# Tuning a minibinder against a STAS domain

The target is a STAS domain-containing protein from a Solirubrobacterales bacterium, possibly just one domain of it: MSLADVQITLVPNAVIARVTGEVDMSNAEDVGATVIKATPTEAQGVVLDLSGVEYLDSAGIYVIYGMRSSLQARGQTLILVIPPASPVHDSLRLAGAERPGEVAEAVDEAVAIFDSAPPPGA

The starting design is an 89-residue minibinder: NPPRPGLTVTLNKIKEDPNNLKFAVKAEDDEGSLEQVVEFPVRETTDDDVRETVKEALGEFLGDGPEEVKLLEDAAEIIIFALEQIRAQ

Here is the predicted structure of the unmutated complex.
């Protein structure tokens, strides 16, 4: 229920949250709260790295929607990292959690989006 | 004042129980890194103790630029939140 299963990496303009293991009803809200709390309001957003996640149920997907909504309300972007071979790739795709331009296959790709781009729509 | 490409601070929780919280904290840029292990007795540690411990662990590597100070402060706030969660259990 604490900071378990989430590694936080801070960069000057974003947060990278790497989640490992299994995300379900027992821990999903704590994972979401940890990531949101770790994100400064002036950051461009969050890279949520799901490459280490081996199981993700509907509670986990609901929390991802909640994180995106919370960040969007603050003008911040959630980028998901989902490698093609990830066991959770198809379930996130079918649930519609992927947004064009907000999914990457690797953390370096996601970070590059924040480092190089002016705000989208500028 | 050269730019510090690759500048990051990483927090990796090593151990947690009701009495103790232990992190590996790492500061890194493209030219080097420093990793330290920090421990916090849950009941005795104040918010200011966390800020001081993180500053002692990483402050000389990071230095006193505004981005570096902010990363240090943000890292401390994450640990403070983790302690609060343990105490609430």
């Amino acid at each position: 229920m604490s900071l378990a299963d989430v590694q936080i990496t801070l960069v000057p303009n974003a947060v990278i949250a790497r989640v490992t293991g299994e995300v379900d009803m027992s821990n999903a809200e704590d994972v979401g709260a940890t990531v949101i709390k770790a994100t400064p309001t002036e950051a461009q957003g969050v890279v949520l790295d799901l490459s280490g996640v081996e199981y993700l149920d509907s509670a986990g997907i609901y929390v991802i929607y909640g994180m995106r909504s919370s960040l969007q309300a603050r003008g911040q972007t959630l980028i998901l990292v989902i490698p093609p071979a990830s066991p959770v790739h198809d379930s996130l795709r079918l649930a519609g959690a992927e947004r064009p331009g907000e999914v990457a296959e690797a953390v370096d790709e996601a970070v590059a989006i924040f480092d190089s781009a002016p705000p989208p729509g500028a | 004042n050269p730019p510090r490409p690759g500048l990051t601070v990483t927090l990796n929780k090593i151990k947690e129980d009701p009495n103790n919280l232990k992190f590996a904290v790492k500061a890194e840029d493209d030219e080097g890194s420093l990793e330290q292990v920090v421990e916090f007795p849950v009941r005795e540690t104040t918010d200011d103790d966390v800020r001081e411990t993180v500053k002692e662990a990483l402050g000389e590597f990071l230095g006193d630029g505004p981005e570096e100070v902010k990363l240090l402060e943000d890292a401390a706030e994450i640990i403070i939140f983790a302690l609060e969660q343990i105490r609430a259990q």

The site spans a target strand (Val6 to Val11), a neighboring helix (Asp30, Ala33, Thr34, Lys37 and Ala38) and the loop residues Pro12, Pro40 and Glu42. The binder's strand 1 pairs with the target strand through backbone hydrogen bonds, and its helix 2 lies alongside.

All structures and binding outcomes here come from computer prediction, not from an assay. Each candidate carries mutations in the binder and is compared with the template, the best design so far.

## Strand 1 and the tip of helix 2

What does K13W do at a strand position whose lysine has no lasting contact with the target? The candidate is predicted to bind more weakly. Trp13 only grazes target Val6, so the large ring probably buries too little surface to be useful.

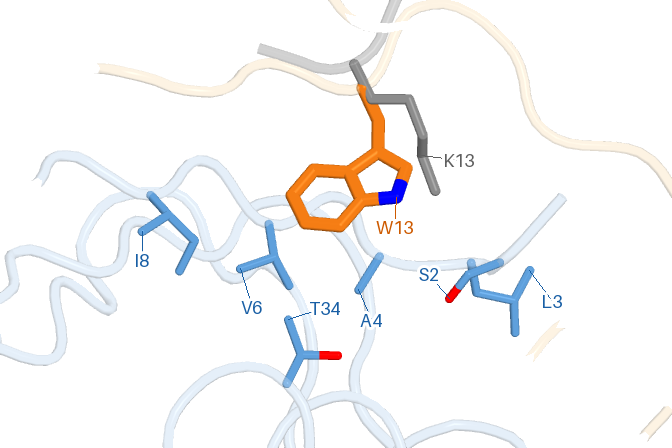
K13W near target Leu3, Val6 and Ile8, with the old side chain in gray, the new one in orange and target residues in blue. Dashes in these pictures mark polar contacts in a single prediction; the description keeps to bonds found in a majority of the models.

How does Q85E fare, given that Gln85 just brushes target Asp30 and Thr34? It is predicted to bind more tightly and becomes the template. Glu85 holds no steady contact with the target, so the contacts leave the gain unexplained.

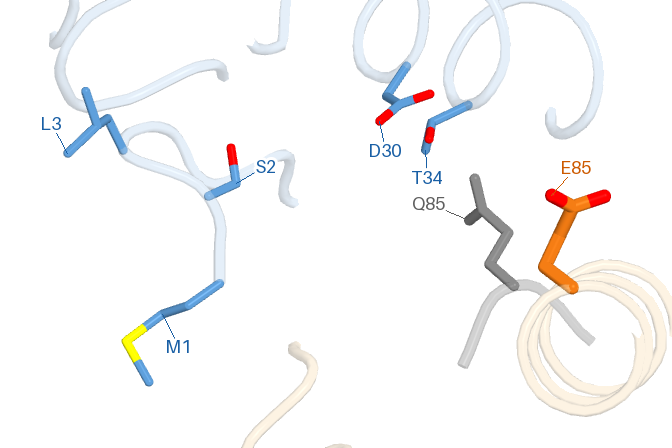
Q85E with target Asp30 and Thr34.

Val9 shares a backbone hydrogen bond with target Leu10, so what happens with V9I? Weaker binding is predicted. Ile9 keeps that bond, which does not involve the side chain, and the contacts offer no reason for the loss.

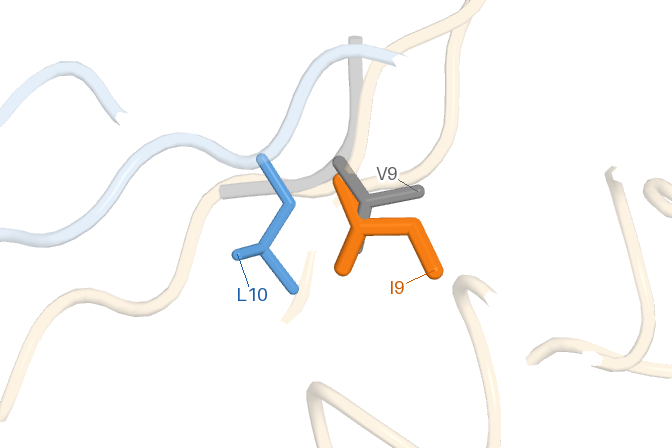
V9I opposite target Leu10.

## Where strand and helix meet the target's first strand

What comes of T8R+K70E+I78M? Thr8 rests on target Thr9 and Val11, Lys70 forms a salt bridge with target Glu42, and Ile78 meets target Leu10 and Ala38. This candidate is predicted to bind more weakly. Arg8 keeps only target Thr9, Met78 meets target Ile8 and Ala38, and Glu85 gains a salt bridge to target Lys37. Glu70 now sits near the equally negative target Glu42, a plausible cost, though it is not tested alone.

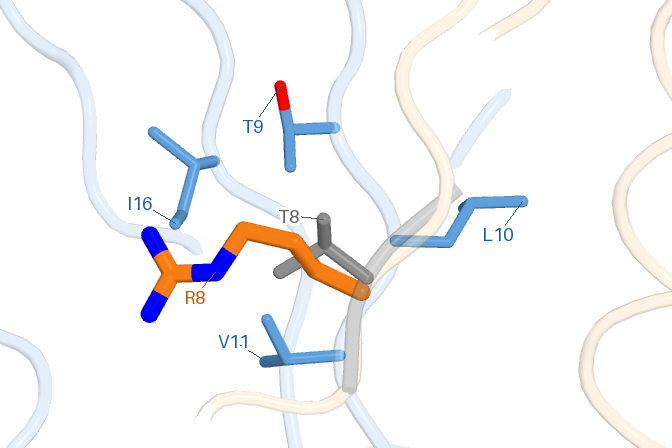
T8R with target Thr9, Leu10 and Val11.

And E67N+K70A+L71N? Glu67 leans on target Pro12, Lys70 pairs with target Glu42, and Leu71 covers target Leu10 and Val11. Predicted binding is far weaker, and no reliable bound arrangement emerges. Losing both a charge pair and a hydrophobic contact may leave this end of the helix unanchored.

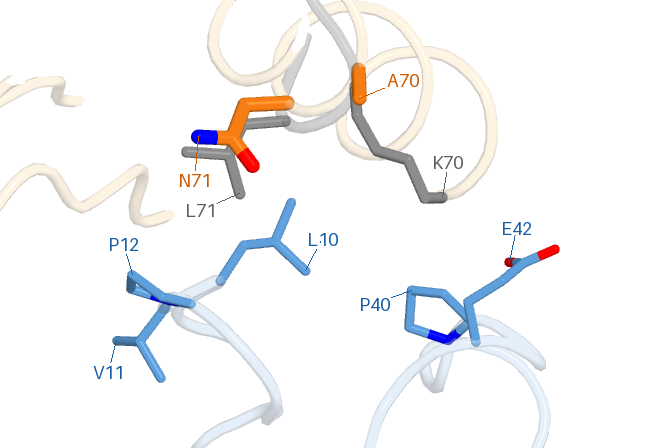
L71N and K70A with target Leu10, Val11, Pro12 and Glu42.

Where does L7F+T10D+L11F lead? Leu7 skims target Leu10, Val11 and Pro12; Thr10 rests on target Gln7 and hydrogen-bonds to target Thr9; Leu11 pairs its backbone with target Ile8. The candidate is predicted to bind much more weakly, with no trustworthy placement on the target. Disturbed strand pairing is one possibility, but no single mutation can be blamed.

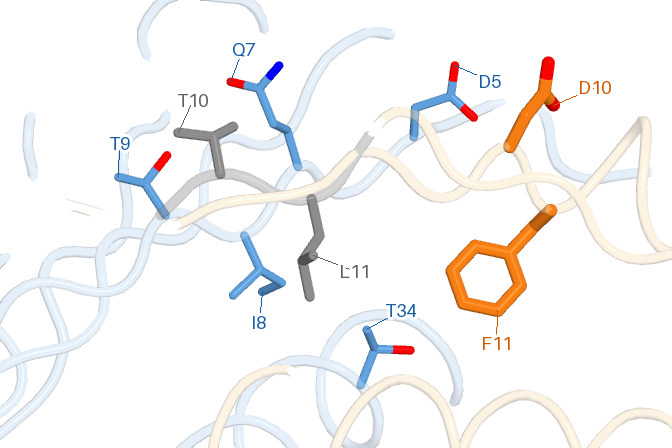
T10D and L11F, overlaid on the earlier design's pose, with target Gln7, Ile8 and Thr9.

What about T8A alone, which trims the threonine lying against target Thr9 and Val11? Tighter binding is predicted, and Ala8 joins the template. It makes only light contact with target Thr9, Leu10 and Val11. A small side chain may let the strands settle together more easily.

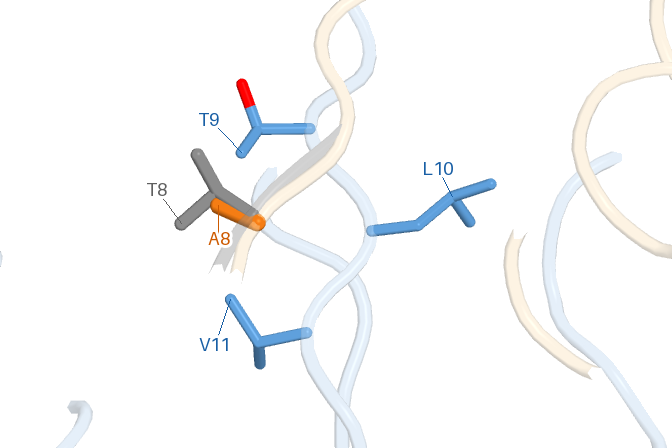
T8A beside target Thr9, Leu10 and Val11.

## Helix 2 along the target helix

How does V9I+I78V+E85L turn out? Val9 pairs with target Leu10, Ile78 touches target Leu10 and Ala38, and Glu85 has no stable partner. The combination is predicted to bind more tightly, and all three mutations carry forward.

Ile9 keeps the backbone bond, Val78 sits against target Ile8 and Ala38, and Leu85 reaches target Asp30. Phe81 adds target Ala33 and Thr34 to its contacts, while Lys70 packs less against target Glu42 but retains the salt bridge. The helices seem to fit more closely. Since V9I alone lowered predicted binding, the gain may come from the helix mutations or from the combination.

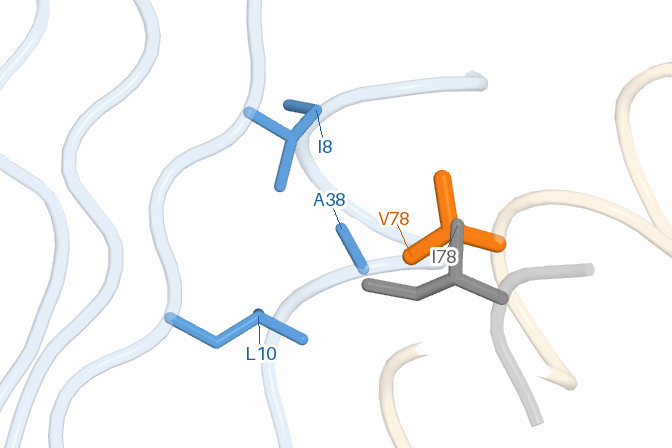
I78V with target Ile8, Leu10 and Ala38.

Asp74 lies at the fringe of target Leu10 and Pro40, so what does D74L bring? The candidate is predicted to bind more weakly. Leu74 packs against target Pro40, but Val78 loses target Ile8. Filling this space may nudge the helix out of position.

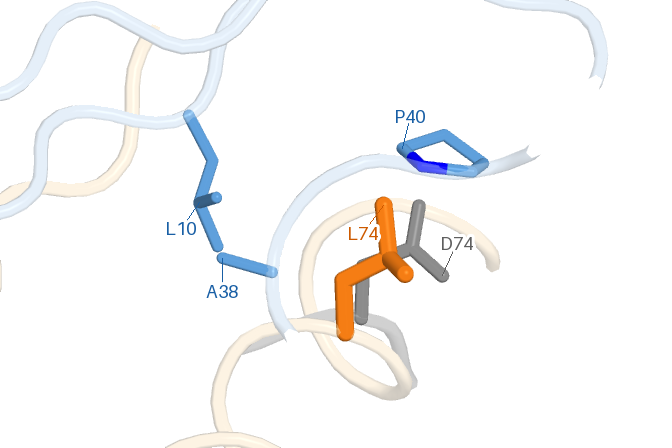
D74L near target Leu10, Ala38 and Pro40.

What follows from I9F+D74V+F81Y? Ile9 pairs with target Leu10, Asp74 grazes target Leu10 and Pro40, and Phe81 lies across target Ala33, Thr34 and Lys37. Predicted binding drops sharply. Phe9 and Tyr81 preserve the old contacts, Val74 packs against target Leu10, Ala38 and Pro40, and Leu7 gains target Pro12. Yet Val78 again leaves target Ile8, suggesting that added contacts can accompany a poorer fit.

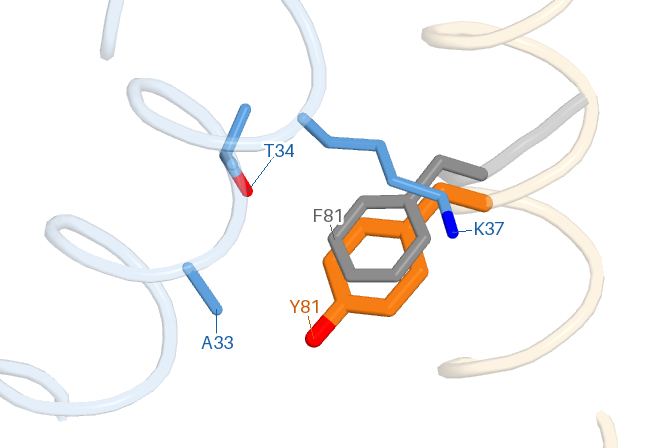
F81Y with target Ala33, Thr34 and Lys37.

How about V78F+F81Y+Q89M? Val78 contacts target Ile8 and Ala38, Phe81 spans target Ala33, Thr34 and Lys37, and Gln89 brushes target Asp30. Predicted binding is about the same, so the template stays. Phe78 adds target Leu3 and Thr34, Tyr81 trades target Ala33 and Thr34 for Leu3, and Met89 finds no steady partner. The target's N-terminal segment also meets the binder's Lys13, Ala82 and Leu85. Gains and losses may simply cancel.

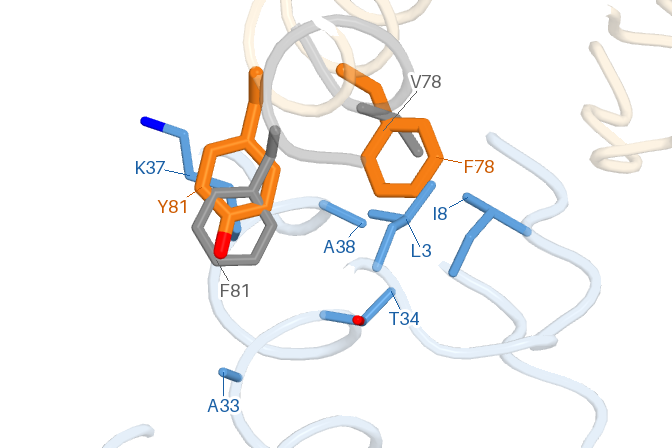
V78F and F81Y with target Leu3, Ile8, Ala33, Thr34, Lys37 and Ala38.

What if V78A shrinks the side chain that meets target Ile8 and Ala38? This one is predicted to bind more weakly. Ala78 scarcely reaches target Ala38 and misses target Ile8, probably leaving a hydrophobic gap unfilled.

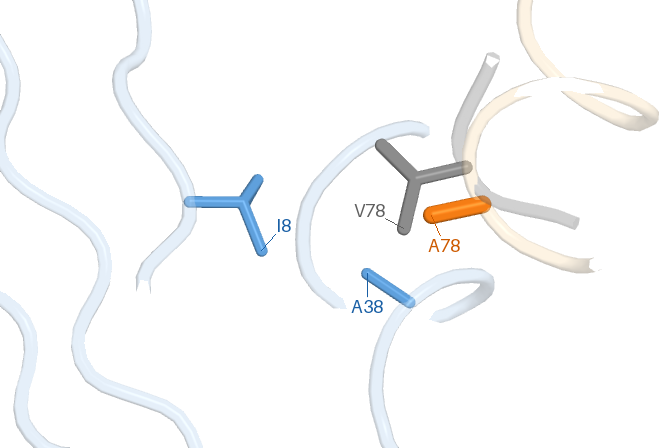
V78A with target Ile8 and Ala38.

## The strand pairing

What is the effect of T10D+N12D+V78N? Thr10 engages target Gln7 and Thr9, Asn12 grazes target Gln7, and Val78 sits on target Ile8 and Ala38. Much weaker binding is predicted. Asp10 still hydrogen-bonds to target Thr9 but stops packing on Gln7, Asp12 remains peripheral, and Asn78 keeps only target Ala38. Aspartate tends to suit strands poorly, and a polar amide is an awkward match for a hydrophobic patch, so either could contribute.

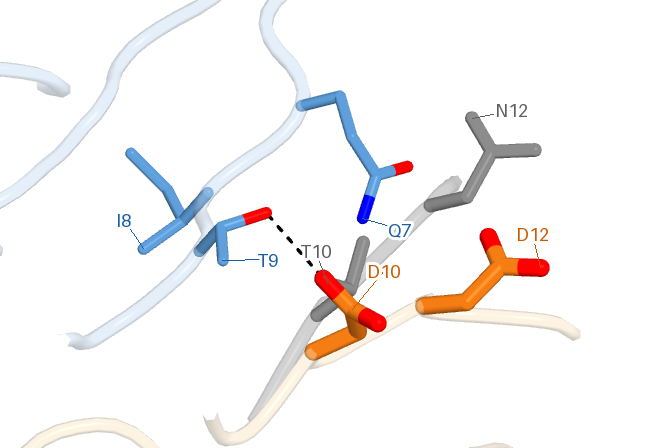
T10D and N12D opposite target Gln7, Ile8 and Thr9.

What does I9F do by itself, at the position whose backbone pairs with target Leu10? It is predicted to bind more weakly. The backbone bond survives and Leu11 gains packing against target Ile8, so the contacts do not account for the decline.

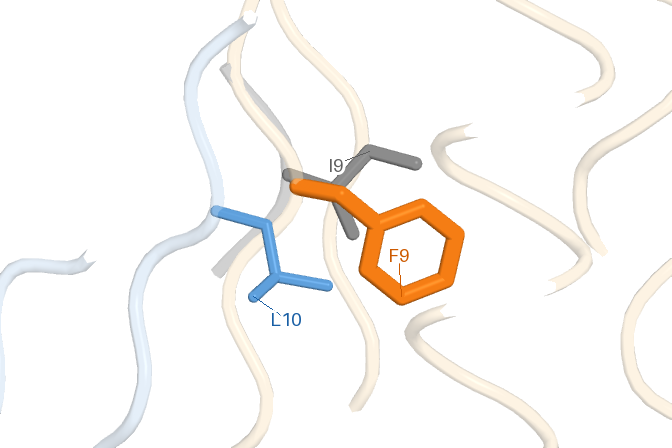
I9F opposite target Leu10.

Leu11 has a backbone hydrogen bond to target Ile8, so how does L11R play out? The candidate is predicted to bind far more weakly, and the binder shifts. Arg11 only skims target Asp5 and Val6, and the hydrogen bonds from Ile9 and Thr10 disappear. Leu7 now pairs with target Leu10, while Arg4 and Ala8 meet target Pro12 and Thr9, respectively. The strand has apparently slipped register, perhaps because a long, charged side chain cannot sit where leucine did.

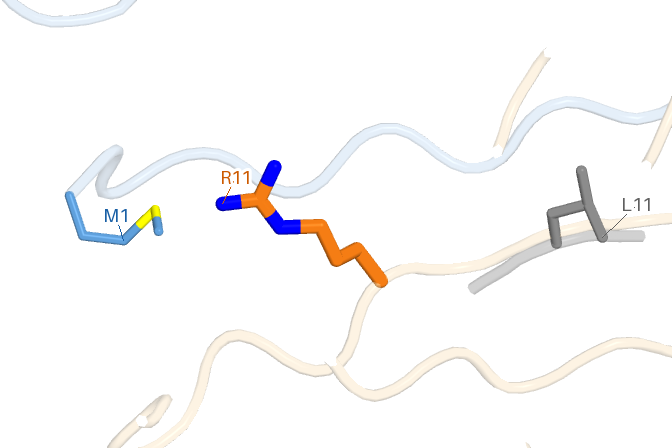
L11R, with the old binder overlaid on the new pose and target Met1 drawn.

## Helix 2 around target Leu10

What results from D74E+A75V+F81N? Asp74 and Ala75 lightly touch target Leu10, Asp74 also brushes target Pro40, and Phe81 covers target Ala33, Thr34 and Lys37. Predicted binding falls steeply. Glu74 packs against target Pro40, Val75 meets target Leu10, and Asn12 hydrogen-bonds to target Gln7. However, Asn81 merely grazes target Lys37, Lys70 loses its salt bridge, and Val78 loses target Ile8. Crowding the middle of the helix and removing the ring may both hurt.

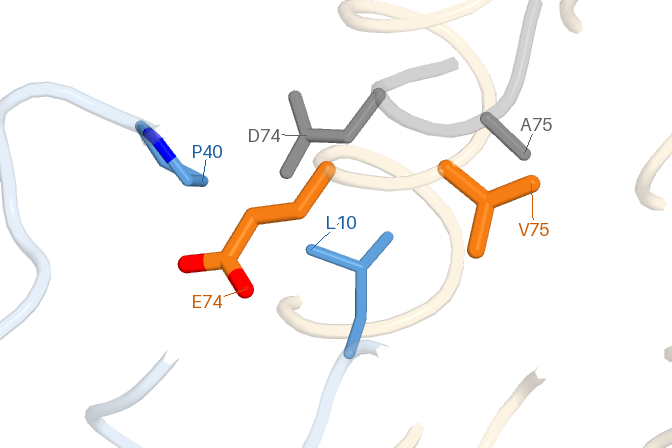
D74E and A75V with target Leu10 and Pro40.

How does A8T+E67R+L71Q compare? Ala8 skims target Thr9, Leu10 and Val11, Glu67 rests on target Pro12, and Leu71 covers target Leu10 and Val11. It is predicted to bind more weakly. Thr8 packs against target Val11, but Arg67 has no lasting contact and Gln71 hardly reaches target Leu10. Undoing T8A and thinning the hydrophobic cover are both plausible costs.

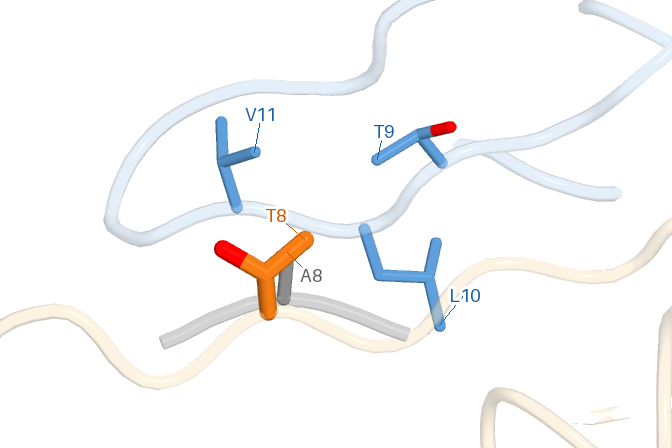
A8T with target Thr9, Leu10 and Val11.

Ala75 makes only glancing contact with target Leu10, so what does A75L change? Weaker binding is predicted. Leu75 gets no better hold on target Leu10, and although Asn12 gains packing and a hydrogen bond with target Gln7, Val78 loses target Ile8. The extra bulk probably displaces the helix.

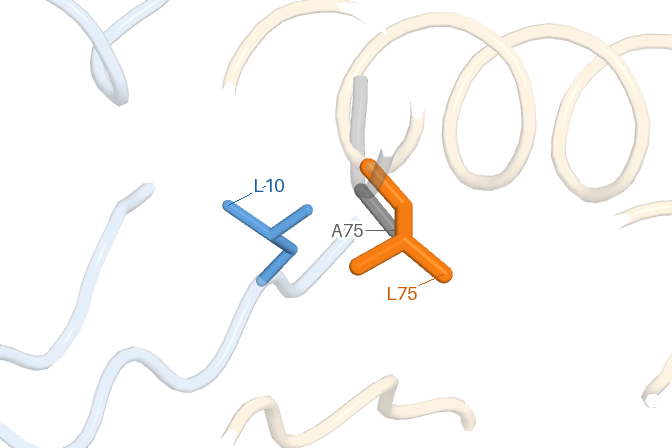
A75L beside target Leu10.

## What the target wants

The best design overall carries T8A+V9I+I78V+Q85L relative to the start. It is predicted to bind far more tightly than the starting design, with a confidently modelled interface.

Its sequence is: NPPRPGLAITLNKIKEDPNNLKFAVKAEDDEGSLEQVVEFPVRETTDDDVRETVKEALGEFLGDGPEEVKLLEDAAEVIIFALELIRAQ

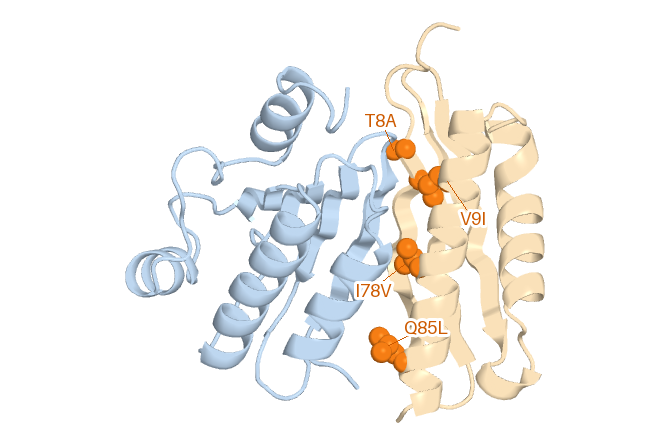
The final complex, with the target in pale blue, the binder in pale orange and side chains that differ from the start as orange spheres.

The predictions favor a binder strand held in register, with positions 9 and 11 pairing with target Leu10 and Ile8, and Thr10 engaging target Gln7 and Thr9. They prefer a small alanine at 8, valine or isoleucine at 9 depending on context, and leucine at 11. Phenylalanine at 9, arginine at 11 and tryptophan at 13 each lower predicted binding on their own.

On helix 2, the favored design places hydrophobic Leu71 over target Leu10 and Val11, Val78 against target Ile8 and Ala38, and aromatic Phe81 across target Ala33, Thr34 and Lys37. Glu67 meets target Pro12, positive Lys70 pairs with target Glu42, and Leu85 reaches target Asp30. Support for most of these comes from combined mutations, so their individual worth is uncertain.

The predictions argue against alanine at 78 and, more tentatively, polar residues at 71, 78 or 81 and a negative charge at 70. They also favor leaving Asp74 and Ala75 alone: every replacement tried there comes with Val78 losing target Ile8, and with weaker predicted binding.